The target is a KilA-N domain-containing protein from Enterobacteriaceae.

Target sequence: MNNLMVIDGIEVRRDAYGRYSLNDLHRAAGSLDKHKPAFWLRNEQTERLISELQICNSVNIEPVNVIRGGNNQGTYVCKELVYAYAMWIPELLKLLDTVH

Starting antibody Fv, with heavy (HC) and light (LC) chains each numbered sequentially: VH: QVQLVQSGAEVKKPGASVKVSCKASGYTSDDVDIHWVRQAPGQRLEWMGWIVLYIPVTRYSQKFQDRVTITRDTSTTTAYMELSSLRSEDTAVYYCALQEFDEDGSYINIWGQGTMVTVSS VL: DIVMTQSPDSLAVSLGERATINCKSSQSLLDTNNQKNALAWYQQKPGQPPNLLIYWASTRASGVPDRFSGSGSGTDFTLTISSLQAEDVAVYYCHQYWNDPVTFGGGTKVEIK

Predicted starting complex, target first:
Amino acid sequence: MNNLMVIDGIEVRRDAYGRYSLNDLHRAAGSLDKHKPAFWLRNEQTERLISELQICNSVNIEPVNVIRGGNNQGTYVCKELVYAYAMWIPELLKLLDTVH
Amino acid sequence: QVQLVQSGAEVKKPGASVKVSCKASGYTSDDVDIHWVRQAPGQRLEWMGWIVLYIPVTRYSQKFQDRVTITRDTSTTTAYMELSSLRSEDTAVYYCALQEFDEDGSYINIWGQGTMVTVSS
Amino acid sequence: DIVMTQSPDSLAVSLGERATINCKSSQSLLDTNNQKNALAWYQQKPGQPPNLLIYWASTRASGVPDRFSGSGSGTDFTLTISSLQAEDVAVYYCHQYWNDPVTFGGGTKVEIK
Repeated sequence: MNNLMVIDGIEVRRDAYGRYSLNDLHRAAGSLDKHKPAFWLRNEQTERLISELQICNSVNIEPVNVIRGGNNQGTYVCKELVYAYAMWIPELLKLLDTVH
Repeated sequence: QVQLVQSGAEVKKPGASVKVSCKASGYTSDDVDIHWVRQAPGQRLEWMGWIVLYIPVTRYSQKFQDRVTITRDTSTTTAYMELSSLRSEDTAVYYCALQEFDEDGSYINIWGQGTMVTVSS
Repeated sequence: DIVMTQSPDSLAVSLGERATINCKSSQSLLDTNNQKNALAWYQQKPGQPPNLLIYWASTRASGVPDRFSGSGSGTDFTLTISSLQAEDVAVYYCHQYWNDPVTFGGGTKVEIK
């Protein structure tokens, strides 16, 4: 079930497996260069978290996917990684709290 | 100056495997893919797959998915393509190619020099 | 997959004359985010890797001579060499990067008549 997520007027797109667009989350958080998804994804801590999720994922869905074509290009991540990204960006974490 | 440097030519027997390396340097984008494309003598370019250099995501051609494995080492910015169960029709030049994703571009710009793989009994 | 069809398969042109190569895609290559067509043209000389000539259908890559031009939109694209030179003898490929997987045309061999 893939409910629509809207943060600060920005729709956070979902892929076919319900993963969330990091690119849309970045935009919702203000699009600051220091918060680019690519920088966060290259962090050693993020790499370890992705590896742990790959091993422990009971639903057998990869925690990260990349769409390289079409209108919905970007990096899509599971819900656990959305919260991890939000913890890296205090402004986004505050926005996520107000939605819930 | 963007550069892709591939490992040297290989001669293999049918049934063996080959692993070709591709080291990328000089690109400026934080988001890049390495593509693997082969070309048999006198034939068209044939796409095999891609890997995101900094994220563990790969995509394979349906034709090759049972025999090809693409990997990378982010610390050396190197991609690898391993093709198993080789046969004579796998004789080709194997290219890597860089696709940078930035504000103005998502096209393949730079190609490696190519690695000749010859499969003969 | 987007099928890329080039025509002709080979082309013989006198020095200084115009060479025209066509490429047709099975789907539109228009990137609706930036309103550009995700089509590139490559030149490949014997024993060499492909070399980028044109991207976004009509933008000439750095260092590419003015005699090379690209045109077209949607599904129909053209590479034109306005005055063929001896060093232009090569195989030319169109290439789409709109949808995964990326795909290539079958190539057009250009020779001197």

All structures and binding effects described here are computed predictions, not measurements.

The first step, LC D31->N in CDR-L1, is expected to give a stronger binder. The aspartate only grazes target Q73, and the asparagine only grazes target G70 and N71, so the contacts do not explain the gain. The swap enters the working design.

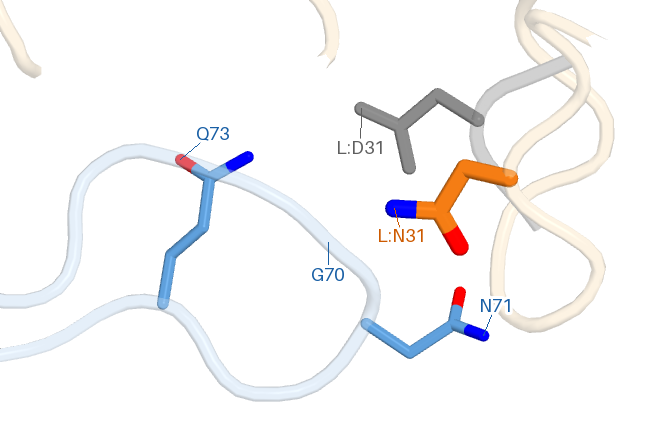
LC D31->N near target G70, N71 and Q73, with the old side chain gray, the new one orange and target residues blue. These views use one predicted model apiece and draw its polar contacts as dashes; a bond that most other predictions lack is treated as absent in the text.

With HC D31->H in CDR-H1, the design is expected to be a much weaker binder. The aspartate forms a salt bridge with target R68, whereas histidine makes no lasting contact. HC D30 also leaves target F39, although LC T32 gains a backbone hydrogen bond to target N71. The lost charge pairing is the likely cause, and the aspartate stays.

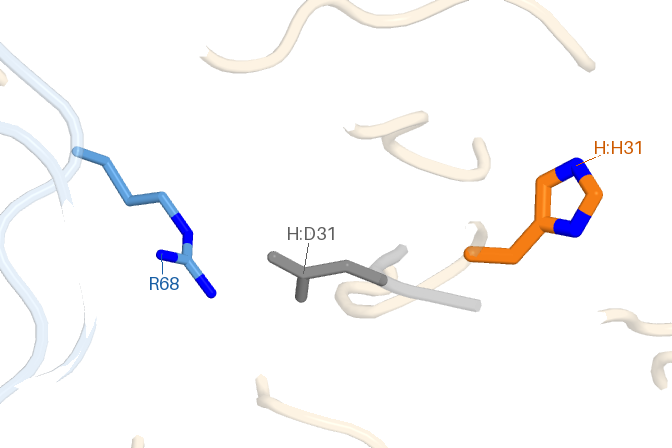
HC D31->H beside target R68.

LC A38->E in CDR-L1 is expected to make a stronger binder. Alanine has no steady contact, but the longer, polar glutamate hydrogen-bonds to target Q73 and the backbone of target G70, probably anchoring that loop. LC N31 now bonds to the same glycine's backbone, LC T32 gains a backbone bond to target N71, and HC D33 packs against target R68. The glutamate is carried forward.

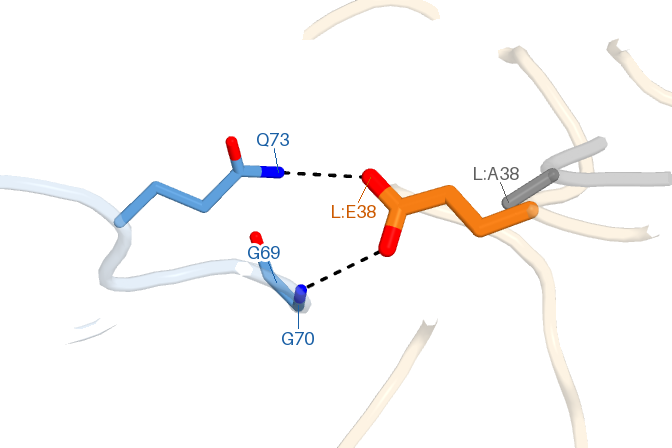
LC A38->E with target G69, G70 and Q73.

A weaker binder is expected from HC W50->D in CDR-H2. The tryptophan lies against target V66 and R68, while aspartate loses touch with the target, and the hydrogen bond from HC R59 to target N65 disappears. Even near an arginine, a broad ring seems more useful here than a small acid. The tryptophan is retained.

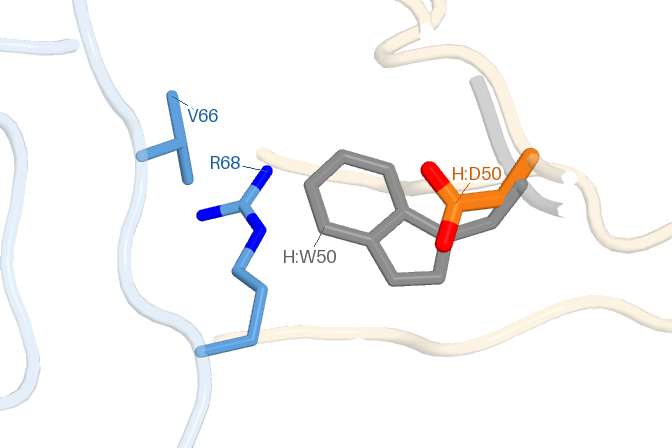
HC W50->D with target V66 and R68.

The next step combines HC D31->V with LC T32->N in CDR-L1, and is expected to yield a weaker binder. Valine gives up the salt bridge, merely brushing target A38 and R68. The asparagine keeps the backbone hydrogen bond to target N71 but replaces the threonine's side-chain bond with packing. Either loss could matter, and neither swap is kept.

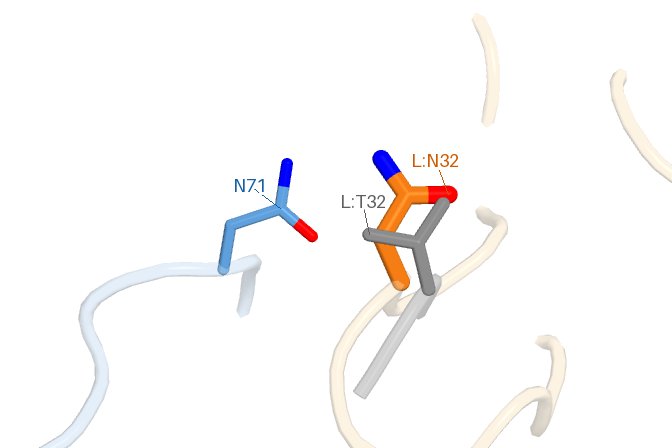
LC T32->N beside target N71.

LC E38->S is expected to produce a weaker binder. The glutamate's hydrogen bonds to target Q73 and the G70 backbone vanish, and HC V57 slips off target V64. Serine is polar but, like the original alanine, is probably too short to reach the loop. Glutamate remains.

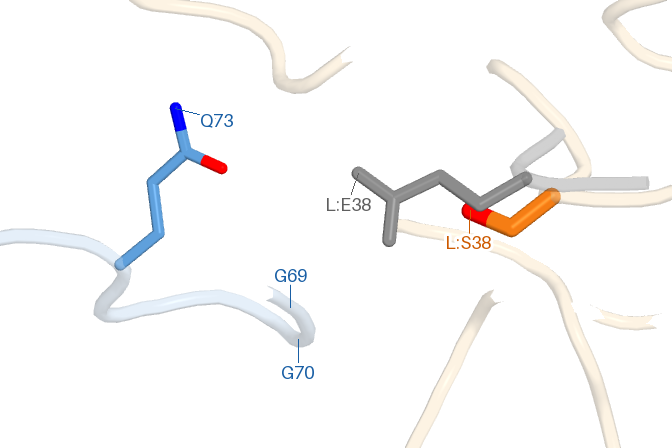
LC E38->S with target G69, G70 and Q73.

Together, HC F101->N and HC S106->G in CDR-H3 are expected to give a stronger binder. Asparagine packs against target R68 as phenylalanine does, glycine drops the serine's faint contact with that arginine, and HC P56 settles against target I50. Smaller residues may let the antibody seat better, but their separate effects are unknown. Both join the working design.

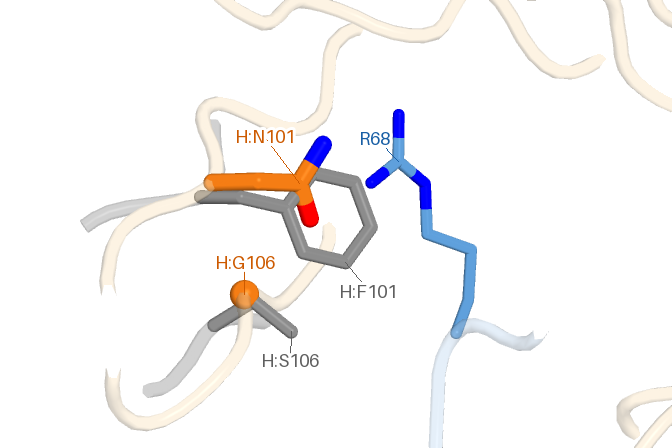
HC F101->N and HC S106->G around target R68.

Pairing LC N31->D with LC E38->V is expected to result in a weaker binder. Each gives up its hydrogen bond to the target G70 backbone: aspartate only skims target N71 and Q73, and valine has no stable contact. LC T32 also loses its backbone bond to target N71. A looser hold on the loop plausibly explains the decline, and the pair is discarded.

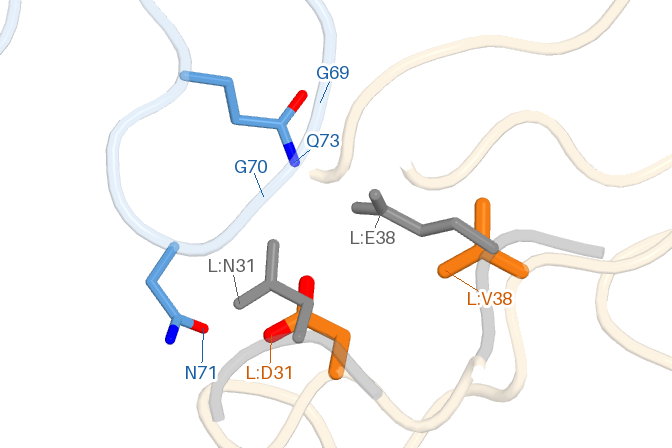
LC N31->D and LC E38->V with target G69, G70, N71 and Q73.

After LC Y97->W in CDR-L3, the design is expected to be an equally strong binder, or nearly so. Either ring makes only glancing contact with target R68 and G69, so the extra bulk appears to go unused. Tyrosine stays.

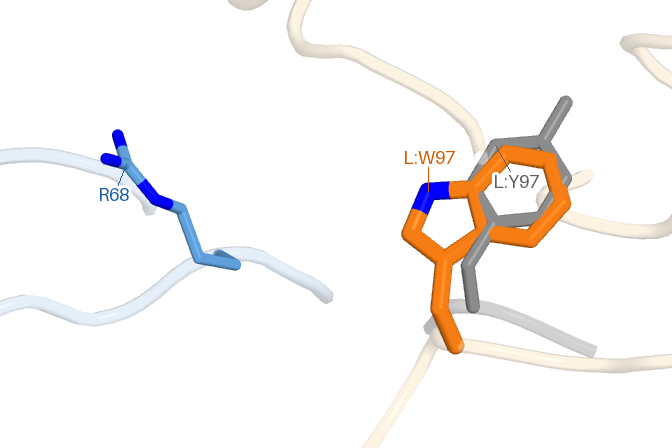
LC Y97->W near target R68.

A weaker binder is expected when HC Y54->T and HC R59->I are made together in CDR-H2. Threonine still packs against target R42, but isoleucine cannot replace the arginine's hydrogen bonds to target N65 and the V66 backbone, and HC D33 stops packing on target R68. New contacts, from HC D30 to target R42, the HC P56 backbone to target Q54 and HC R72 to target E47, apparently fail to compensate. Neither swap is tested alone, and both are dropped.

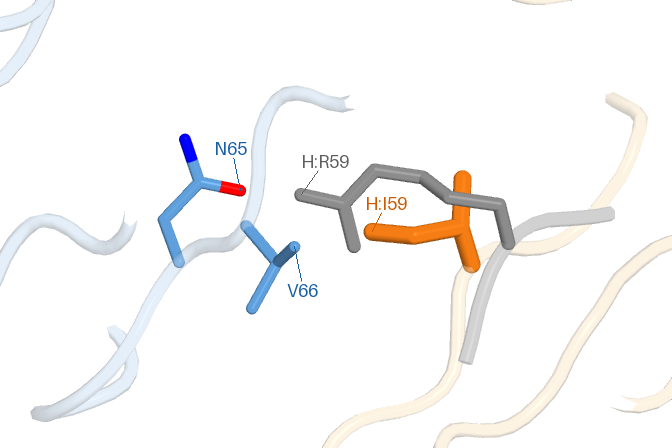
HC R59->I with target N65 and V66.

LC N31->D with LC N33->G, both in CDR-L1, is expected to be a comparable binder. Aspartate trades the hydrogen bond to the target G70 backbone for one to target Q73, while glycine loses the bond to the target N71 backbone. The new bond may offset the losses. The working design is unchanged.

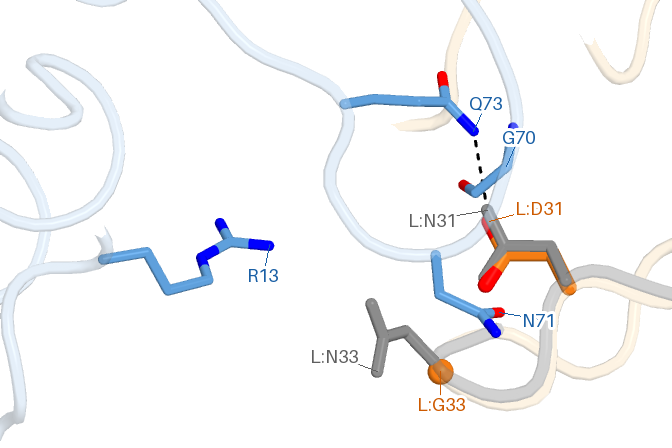
LC N31->D and LC N33->G with target R13, G70, N71 and Q73.

HC D33->K in CDR-H1 is expected to make a weaker binder. Lysine still packs against target R68 but replaces a salt bridge with like charges, which probably repel. HC D31 and HC N101 lose their hold on that arginine, which instead meets HC Q99, the LC Y97 backbone and LC D100. The aspartate is retained.

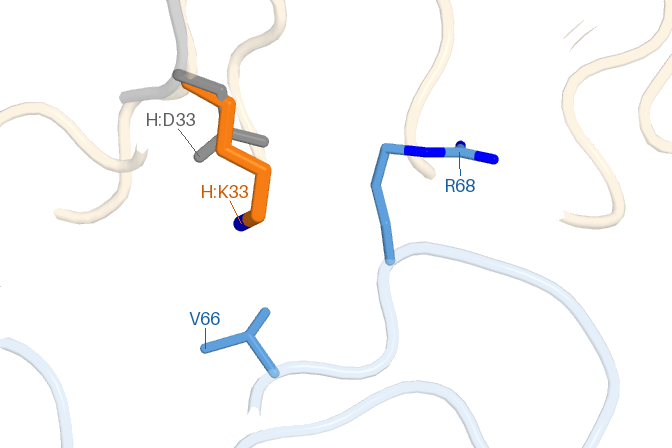
HC D33->K with target V66 and R68.

For LC N33->L, a binder of similar strength is expected. Leucine packs against target N71 in place of the asparagine's hydrogen bond to its backbone, suggesting that this bond is dispensable. The swap is not adopted.

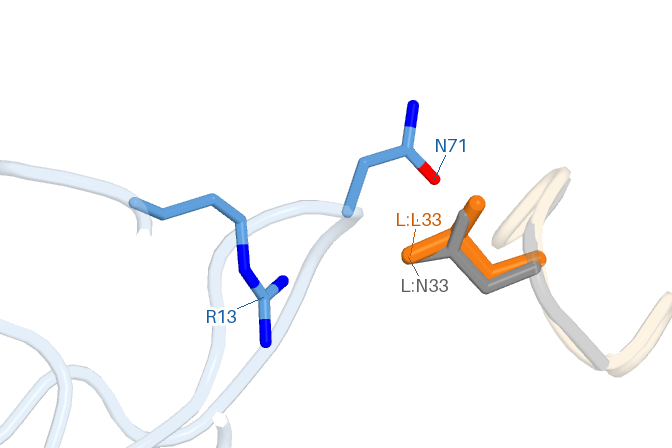
LC N33->L with target R13 and N71.

LC Y97->I is expected to be neither a stronger nor a weaker binder. Isoleucine, like tyrosine, scarcely reaches target R68 and G69, so an aromatic ring seems unnecessary. Tyrosine again stays.

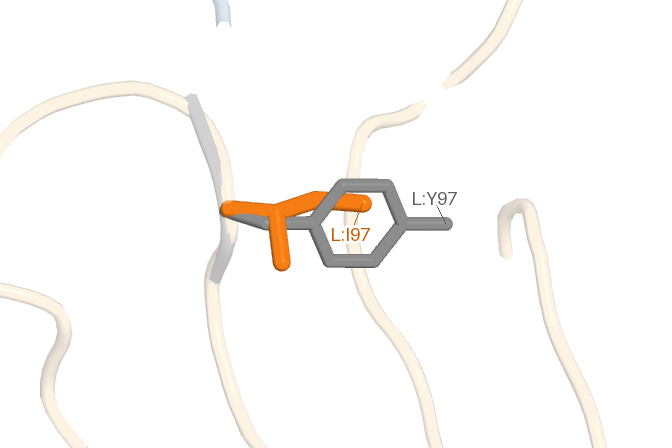
LC Y97->I, with no target residue close enough to be drawn.

Combining HC D33->N with HC V57->G in CDR-H2 is expected to give about as strong a binder. Asparagine keeps the packing against target R68 and substitutes a hydrogen bond for the salt bridge. Glycine abandons target V64 and V66, but HC V52 now meets target V66 and HC D30 packs on target R42. These replacements may balance the losses. Neither swap is carried forward.

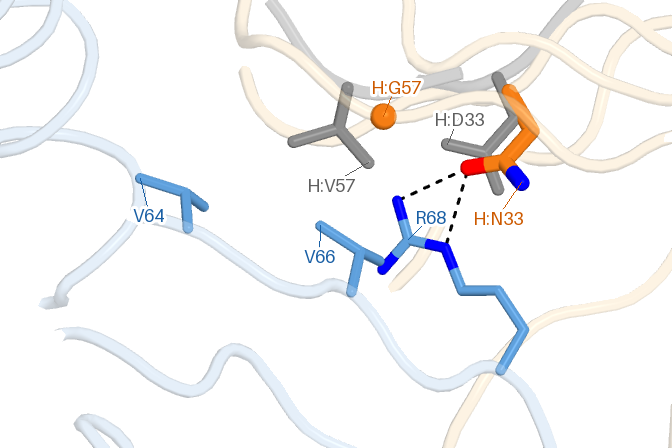
HC D33->N and HC V57->G with target V64, V66 and R68.

With HC D31->Y, a weaker binder is expected. Tyrosine packs against target A38 and hydrogen-bonds to its backbone, but forfeits the salt bridge to target R68. HC V52 gains target V66 and the HC G105 backbone bonds to target Q73, while HC P56 leaves target I50. As with histidine, the missing negative charge is the likely cause, and the swap is rejected.

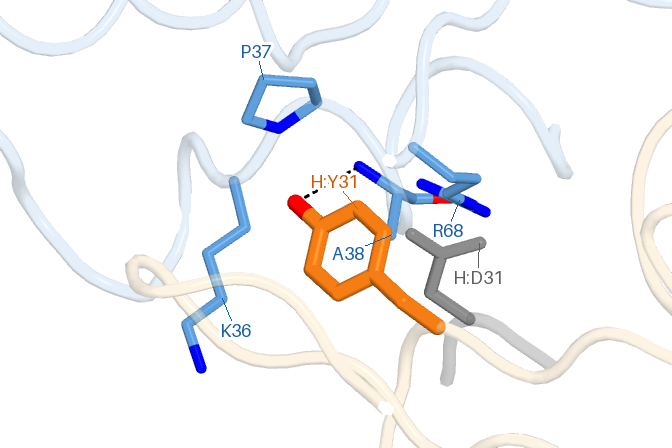
HC D31->Y with target K36, P37, A38 and R68.

The best design overall carries LC D31->N, LC A38->E, HC F101->N and HC S106->G, and is expected to be a much stronger binder than the start.

Final sequence: VH: QVQLVQSGAEVKKPGASVKVSCKASGYTSDDVDIHWVRQAPGQRLEWMGWIVLYIPVTRYSQKFQDRVTITRDTSTTTAYMELSSLRSEDTAVYYCALQENDEDGGYINIWGQGTMVTVSS VL: DIVMTQSPDSLAVSLGERATINCKSSQSLLNTNNQKNELAWYQQKPGQPPNLLIYWASTRASGVPDRFSGSGSGTDFTLTISSLQAEDVAVYYCHQYWNDPVTFGGGTKVEIK

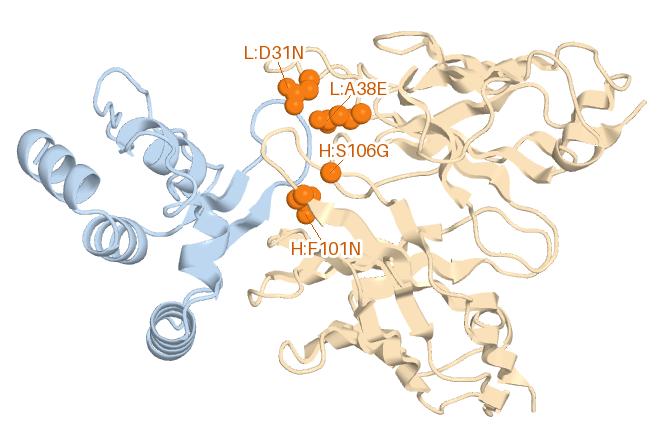
The final complex, with the target pale blue, the binder pale orange and side chains that differ from the start as orange spheres.

The predictions favor surrounding target R68 with an acid at HC 31, a large aromatic at HC 50 and an acid, or possibly an amide, at HC 33. Asparagine at HC 101 with glycine at HC 106 is favored as a pair. Along the target's G70 to Q73 loop, they favor hydrogen-bonding side chains: glutamate at LC 38 and, depending on its neighbors, asparagine at LC 31, supported by LC T32 and LC W98.

Arginine at HC 59, bonding to target N65 and V66, and tyrosine at HC 54, against target R42, are best kept, though they are only tested together. HC D30 pairs with target R42, and HC I55 and HC P56 cover target L41 and I50, but none is varied. LC 33 and LC 97 appear tolerant. The predictions disfavor losing the charge at HC 31, a positive charge at HC 33, a small acid at HC 50 and short side chains at LC 38.